User: A tryptophan sits on a strand of my target, a DUF4440 domain-containing protein from the Chryseobacterium group. I have a nanobody to vary against it.

Target: MGSIKLLDAYLQDNDEKIVDILQPDVSFGHSNGWIQSFEDFKKDFSSKKVTYREIQQTELSEIKKYKNTVSIRRKIKVSGTYKNQDFEMKLALLEIWIRKNAVWKLWSRQSVEIKP

Starting nanobody: EVQLVESGGGLVQPGRSLTLSCAASGFTVSDFYMGWYRQAPGKQRELVALISSASIFYADSVKGRFTISRDNAKNSIYLQMNSLRPEDTALYYCAKIEVTPMLDFRDENNYWGQGTQVTVSS

Computed backbone of the complex, before any changes:
């Protein structure tokens, strides 16, 4: 999916174009059960509290497509800097993309940290 | 030094109310996500409520009964707990939430208070 590469690239580059591939009602589920809203995501992203060095997809486990909906399970490895501290994490992701007007946009993401 | 001091816990009867307070020092509460967690005996610590600059989140088990709030002048957050039930019995923790660099929330990076006990029984 070309849109998945755009999502990771926009995150890595802190590129505000990321909002063009997000549904207005997108949500991000976290390991602790928090469902982060689009507005919280935009604020966090614009704050530049996080700088990503590399976002690497390490596994594409599943793609299911039905009409205008795609469900993707993948794993990523991420490195970067938060509050002047380097970090590295691995995440398992479930992502739901929907197509409107020939444009695929992320509708929902659930992440879970894969701990060593 | 980051410090979080919870207060307001106690023994109450079912159906009653309590207000928990968390006084913060060493940082400004409005600059961070803040939350209340609880841990019942033999269970894992769970997120109860979270407040950000843009929104408020509640766990389903407390939605409609609990209200989180922030007082920036006192550098504090609160949890108003109404219609308390025996299953709300737990040690309640205030947390300064460190948003993980990966868009995933990582609990082990939180700063925690000592906790305040809430016991709901007849």
């Amino acid at each position: 999916m070309g849109s998945i590469k755009l999502l990771d690239a926009y995150l890595q580059d802190n590129d505000e174009k990321i909002v063009d591939i997000l549904q207005p009602d997108v949500s991000f589920g976290h390991s602790n059960g928090w469902i982060q809203s689009f507005e919280d995501f935009k604020k966090d992203f614009s704050s530049k509290k996080v700088t990503y060095r590399e976002i690497q997809q390490t596994e594409l486990s599943e793609i299911k497509k039905y009409k205008n909906t795609v469900s993707i399970r993948r794993k990523i490895k991420v490195s970067g800097t938060y509050k002047n501290q380097d970090f590295e994490m691995k995440l398992a992701l479930l992502e739901i993309w929907i197509r409107k007007n020939a444009v695929w946009k992320l509708w929902s993401r659930q992440s879970v940290e894969i701990k060593p | 030094e980051v410090q979080l001091v919870e207060s307001g816990g106690g023994l109450v009867q079912p159906g009653r109310s309590l207000t928990l307070s968390c006084a913060a020092s060493g940082f400004t509460v409005s600059d961070f996500y803040m939350g209340w967690y609880r841990q019942a005996p033999g269970k894992q610590r769970e997120l109860v409520a979270l407040i950000s600059s843009a929104s408020i989140f509640y766990a389903d088990s407390v939605k409609g009964r609990f209200t989180i709030s922030r007082d920036n002048a006192k550098n504090s957050i609160y949890l108003q707990m109404n219609s308390l039930r025996p299953e709300d019995t737990a040690l309640y923790y205030c947390a300064k939430i460190e948003v993980t660099p990966m868009l995933d929330f990582r609990d082990e990076n939180n700063y925690w208070g000592q906790g305040t006990q809430v016991t709901v029984s007849s």

Advisor: Every structure and binding outcome here is computed rather than measured. Numbering runs sequentially along each chain, without an antibody scheme.

User: What is the net effect on binding of N109Y, in CDR3?

Advisor: A large predicted gain. The starting design has no reliable placement on the target, whereas this candidate rests Y109 against the target's Y82. Pairing the aromatic rings plausibly helps anchor the loop. It becomes the current lead.

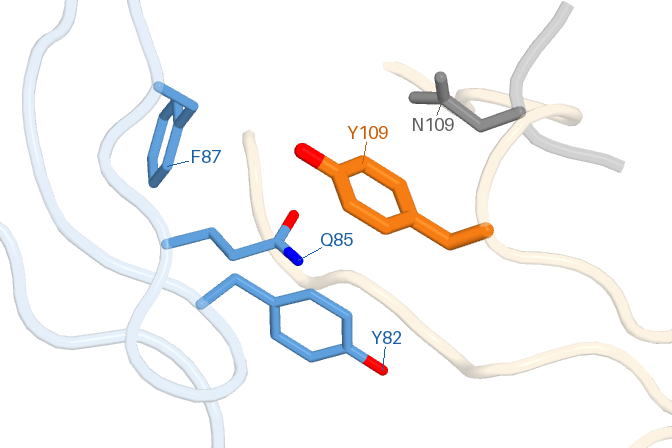
N109Y near target Y82 and F87, with the old side chain gray, the new one orange and target residues blue. Dashes in these pictures mark polar contacts in a single prediction; the discussion ignores those that don't recur across predictions.

User: Is L103R, also in CDR3, worse at binding than the current lead?

Advisor: Yes, it is predicted to be worse. Leucine touches the target's L11 and V78, and its backbone hydrogen-bonds to S111. The pose shifts, and arginine instead forms a salt bridge with target D44, which loses its hydrogen bond to binder Y33. A charge probably suits the original greasy site poorly.

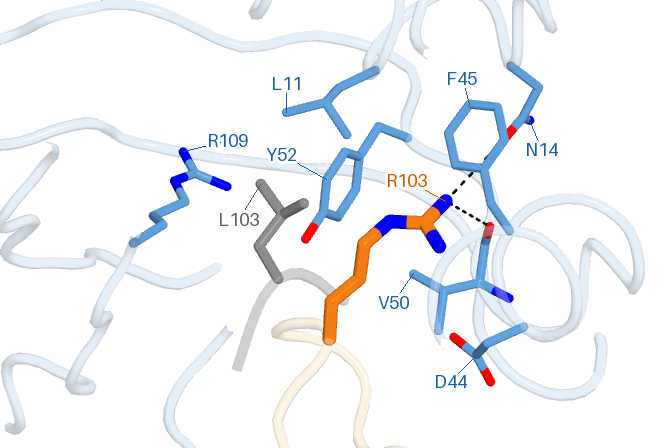
L103R with target L11, D44, F45 and Y52.

User: Would Y33N, in CDR1, bind more weakly or more strongly?

Advisor: Much more weakly, by prediction. Tyrosine lies against the target's W34, D40 and D44, hydrogen-bonding to both aspartates. Asparagine only grazes D44, apparently too short to span them.

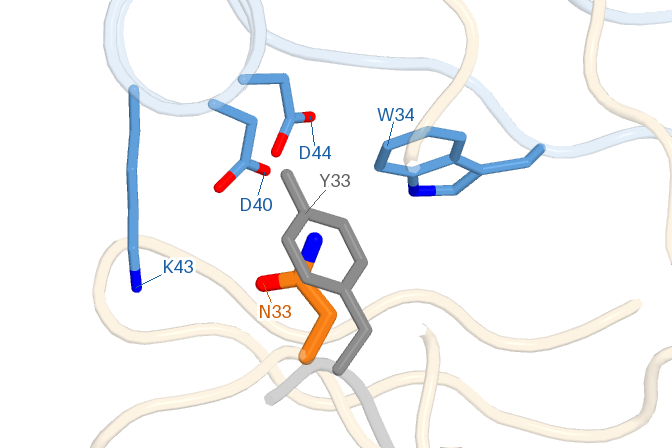
Y33N with target W34, D40 and D44.

User: Would D104I, in CDR3, be a gain or a loss?

Advisor: A large computed loss. Aspartate hydrogen-bonds to the target's S31 and S111. Isoleucine's side chain cannot, and meets target V78, F87 and M89 instead, while binder F105 loses its backbone bond to target H30. The added packing seems a poor trade.

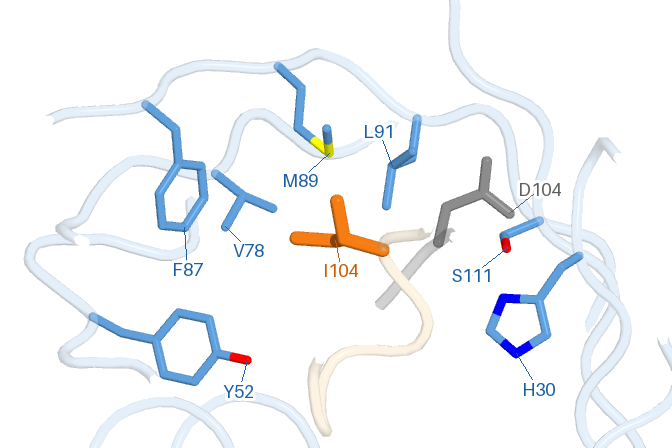
D104I with target V78, F87, M89 and S111.

User: What would you expect T100L, in CDR3, to do to binding?

Advisor: I expect it to strengthen binding. Threonine merely brushes the target's V50 and Y82; leucine nestles against both and F87, probably filling that hydrophobic patch better. Binder E98 also gains a salt bridge with target K49. T100L joins N109Y in the current lead.

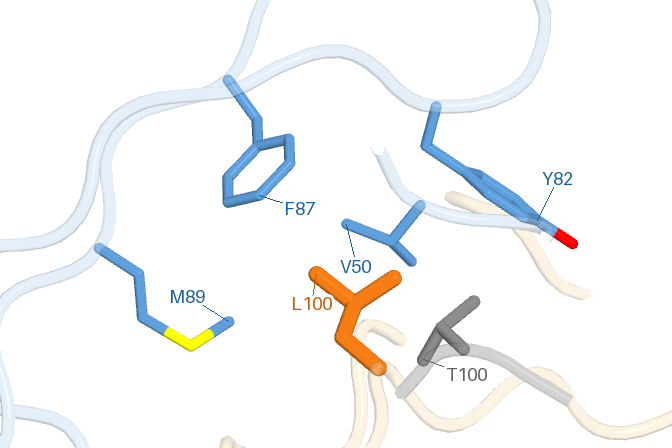
T100L with target V50, Y82 and F87.

User: Does S52D, in CDR2, compromise recognition of the target?

Advisor: Yes, predicted recognition suffers. Serine hydrogen-bonds to the target's D40. The replacement loses that bond and puts two negative charges together, where they likely repel.

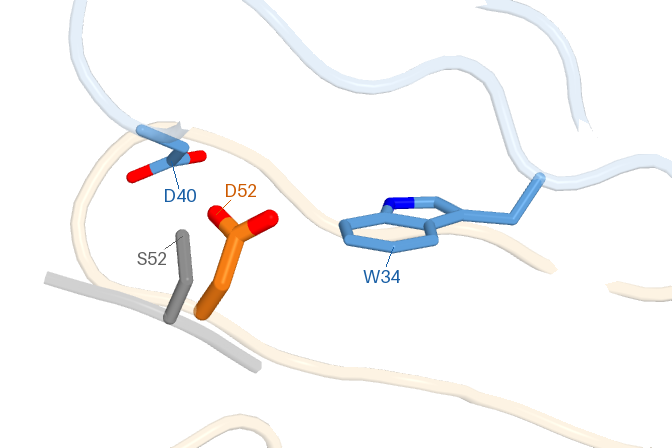
S52D with target W34 and D40.

User: What is the net effect of F57I, in CDR2?

Advisor: A large net loss in modelled binding. Phenylalanine covers the target's G33 and W34, while isoleucine reaches only W34. A flat ring probably lies better over glycine, and a new hydrogen bond from binder S53 to target D40 does not compensate.

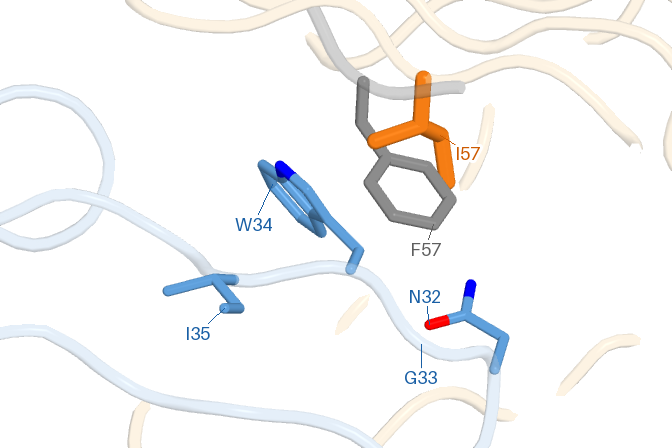
F57I with target G33 and W34.

User: Is M102D, in CDR3, worse than the current lead?

Advisor: Yes, far worse in the prediction. Methionine sits among the target's L7, L11, I18, F28, F41 and R109. With aspartate, the nanobody has no dependable pose, presumably because burying a charge in this largely hydrophobic pocket is costly.

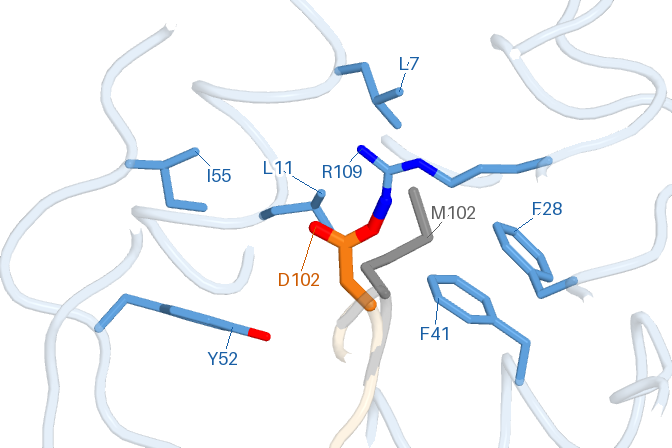
M102D with target L7, L11, F28 and F41.

User: Would E98M, in CDR3, make binding weaker or stronger?

Advisor: Much weaker, as modelled. Methionine still touches the target's Y82 but gives up glutamate's hydrogen bond to it and the salt bridge with K49. Binder V99 also loses its backbone bond to that lysine, suggesting that glutamate helps position the loop.

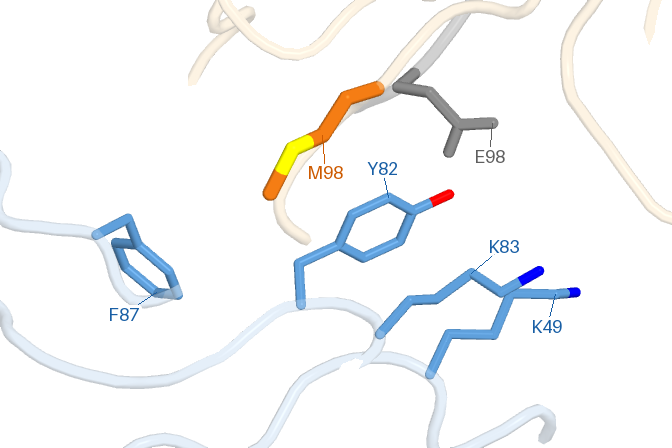
E98M with target K49, Y82 and K83.

User: Is D104K a gain or a loss?

Advisor: A large predicted loss. Lysine forms a salt bridge with the target's E113 and touches M89 and L91, but abandons aspartate's hydrogen bonds to target H30 and S31. As with isoleucine, losing the bonds around S31 appears to outweigh the new contacts.

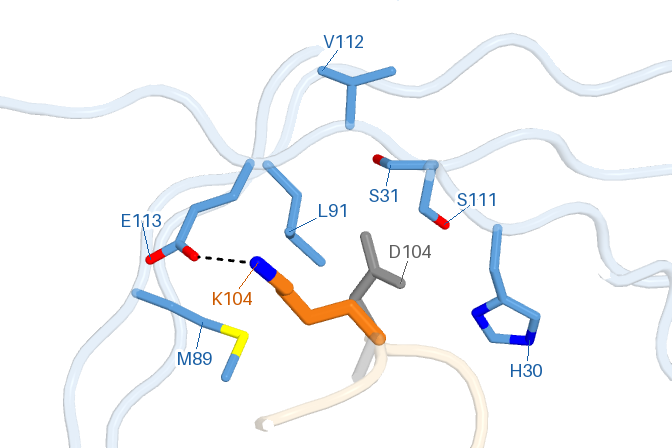
D104K with target H30, S31 and E113.

User: What should I expect from P101L, in CDR3?

Advisor: Much weaker predicted binding. Proline fits against the target's F41, D44, F45 and K49, with a backbone bond to Y52. Leucine keeps some packing, but loses F41 and K49, and its backbone bonds to target Q36 instead. Proline's rigid ring may set the loop's shape.

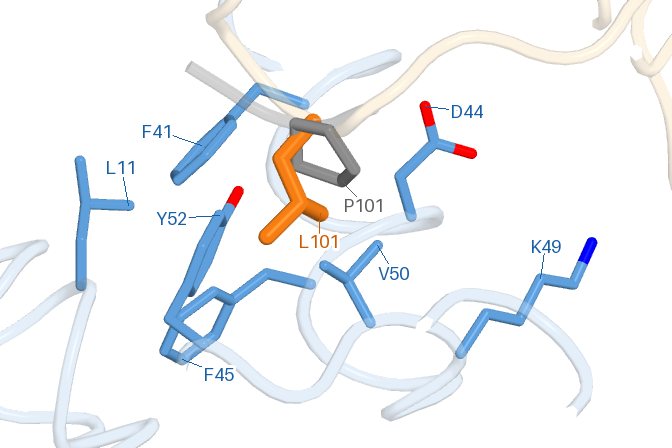
P101L with target F41, F45, K49 and Y52.

User: Does L103Y compromise recognition?

Advisor: Yes, severely, by prediction. In the current lead, leucine lies among the target's Y52, V78, F87, M89 and L91. Tyrosine reaches target I76 but loses F87 and M89, and its backbone bond moves from S111 to H30. The bulkier ring seems to displace the loop.

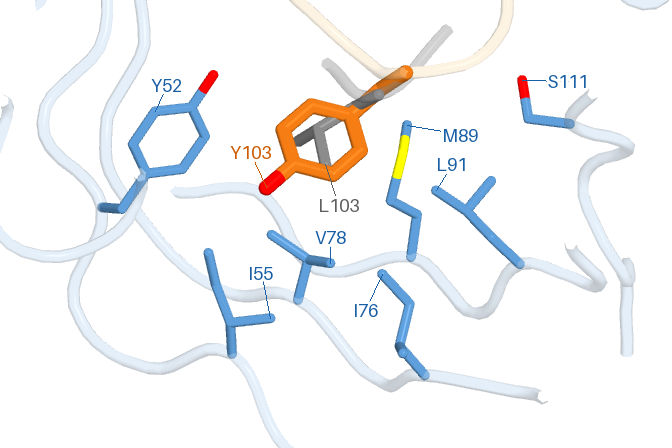
L103Y with target Y52, I76, V78 and L91.

User: And the net effect of L103S?

Advisor: A large loss in computed binding. Of leucine's packing partners, serine keeps only target M89, and the backbone bond again moves to target H30. It is probably too small and polar for this pocket.

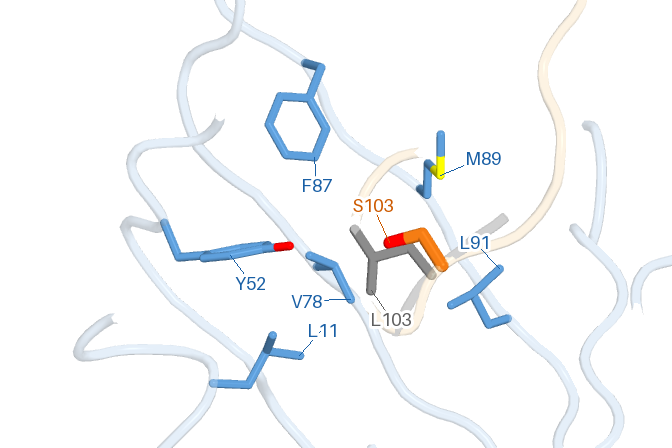
L103S with target V78, M89 and L91.

User: Is the Y33W candidate a worse binder than the current lead?

Advisor: Yes, it is modelled as worse. Tryptophan still contacts the target's W34 and D40, but lacks tyrosine's hydrogen bonds to Q36, D44 and the D40 backbone. Retained aromatic packing may explain why the setback is milder than with asparagine.

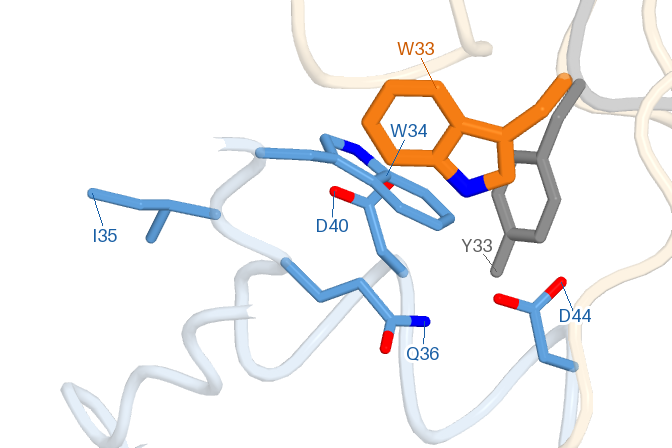
Y33W with target W34, Q36, D40 and D44.

User: Would S30Y, in CDR1, bind more weakly or more strongly?

Advisor: Probably neither; predicted binding is roughly equal. Both side chains only skim the target's K43, so this position seems peripheral. The current lead keeps serine.

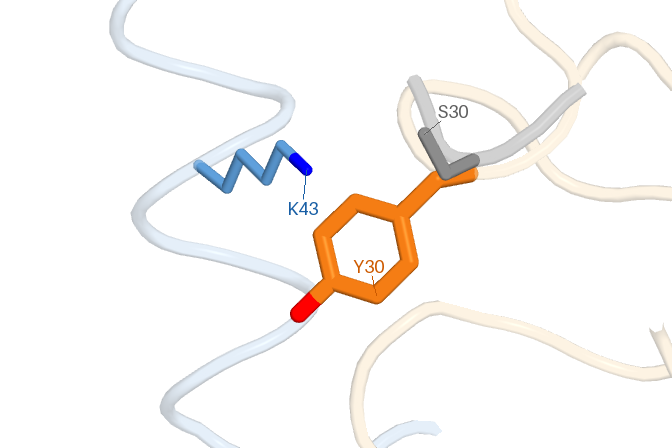
S30Y with target K43.

User: Would R106V, in CDR3, be a gain or a loss?

Advisor: A large modelled loss. Arginine forms a salt bridge with the target's E113, hydrogen-bonds to the E88 backbone and leans on M89. Valine just touches E113, likely lacking the reach and charge for the rest.

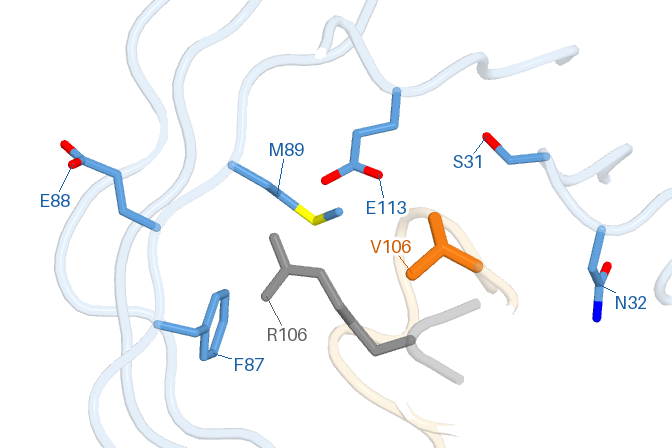
R106V with target E88, M89 and E113.

User: What do you expect L103I to do to binding, if anything?

Advisor: I expect it to weaken binding. Isoleucine keeps the backbone bond to target S111 and most of the packing, trading target F87 for L11. Its different branching may fit less well, though the contacts do not clearly explain the drop.

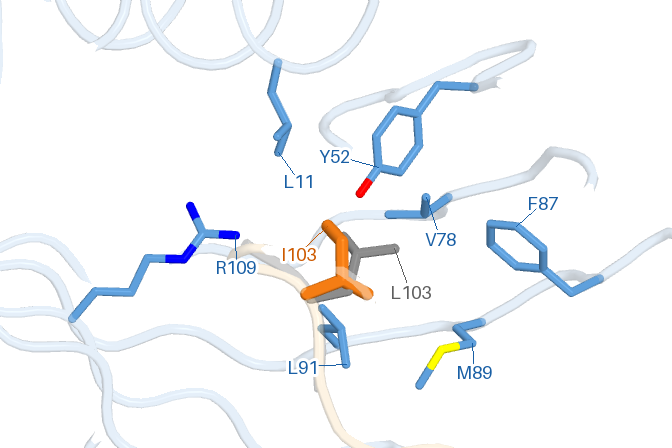
L103I with target L11, V78 and F87.

User: Does F105V, in CDR3, compromise recognition?

Advisor: No, predicted recognition improves greatly. Valine keeps phenylalanine's contacts with the target's H30, N32 and W34 and adds a backbone bond to H30. Binder Y37, L47 and F57 gain contacts with target N32, W34 and I35 respectively, although binder E98 and Y111 lose their links to target K49 and K83. The smaller side chain may let the surfaces settle closer. This replacement is kept.

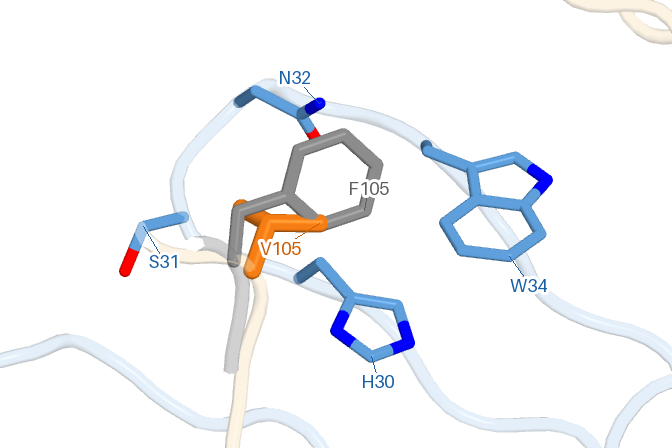
F105V with target H30, N32 and W34.

User: Which candidate is best overall?

Advisor: The one combining N109Y, T100L and F105V. It is predicted to bind far better than the start, with a confidently modelled interface.

Its sequence: EVQLVESGGGLVQPGRSLTLSCAASGFTVSDFYMGWYRQAPGKQRELVALISSASIFYADSVKGRFTISRDNAKNSIYLQMNSLRPEDTALYYCAKIEVLPMLDVRDEYNYWGQGTQVTVSS

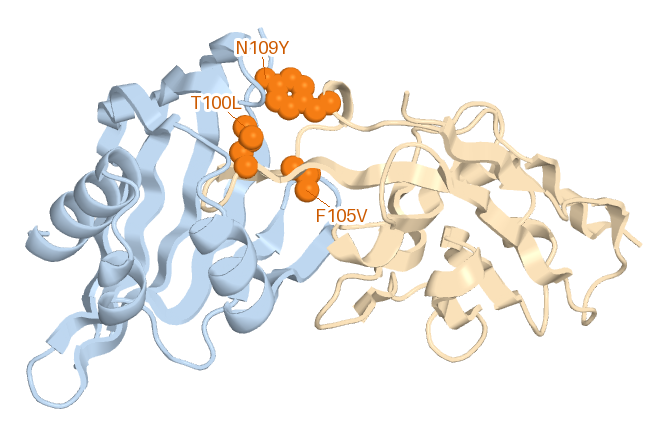
The final complex, with the target pale blue, the binder pale orange and the side chains from N109Y, T100L and F105V as orange spheres.

User: What does this target want from a binder?

Advisor: The predictions favor a CDR3 with a closely fitted hydrophobic core: L100 against the target's V50, Y82 and F87, rigid P101 against F41 and F45, M102 in the pocket around L11 and F28, and leucine at 103 among V78, M89 and L91. Compact V105 suits the target's H30 and W34, and aromatic Y109 suits its Y82.

Around that core, they favor specific polar partners: binder E98 with target Y82 and a nearby lysine, D104 with target H30 and S31, and R106 with target E88 and E113. Outside CDR3, they favor binder rings Y33 and F57 against target W34, and hydrogen bonds from binder Y33 and S52 to the target's acidic helix.

They disfavor charges in the hydrophobic pockets, an acid beside target D40, a bulky ring at binder position 105, reshaping binder P101 or L103, and trading well-placed hydrogen bonds for extra packing.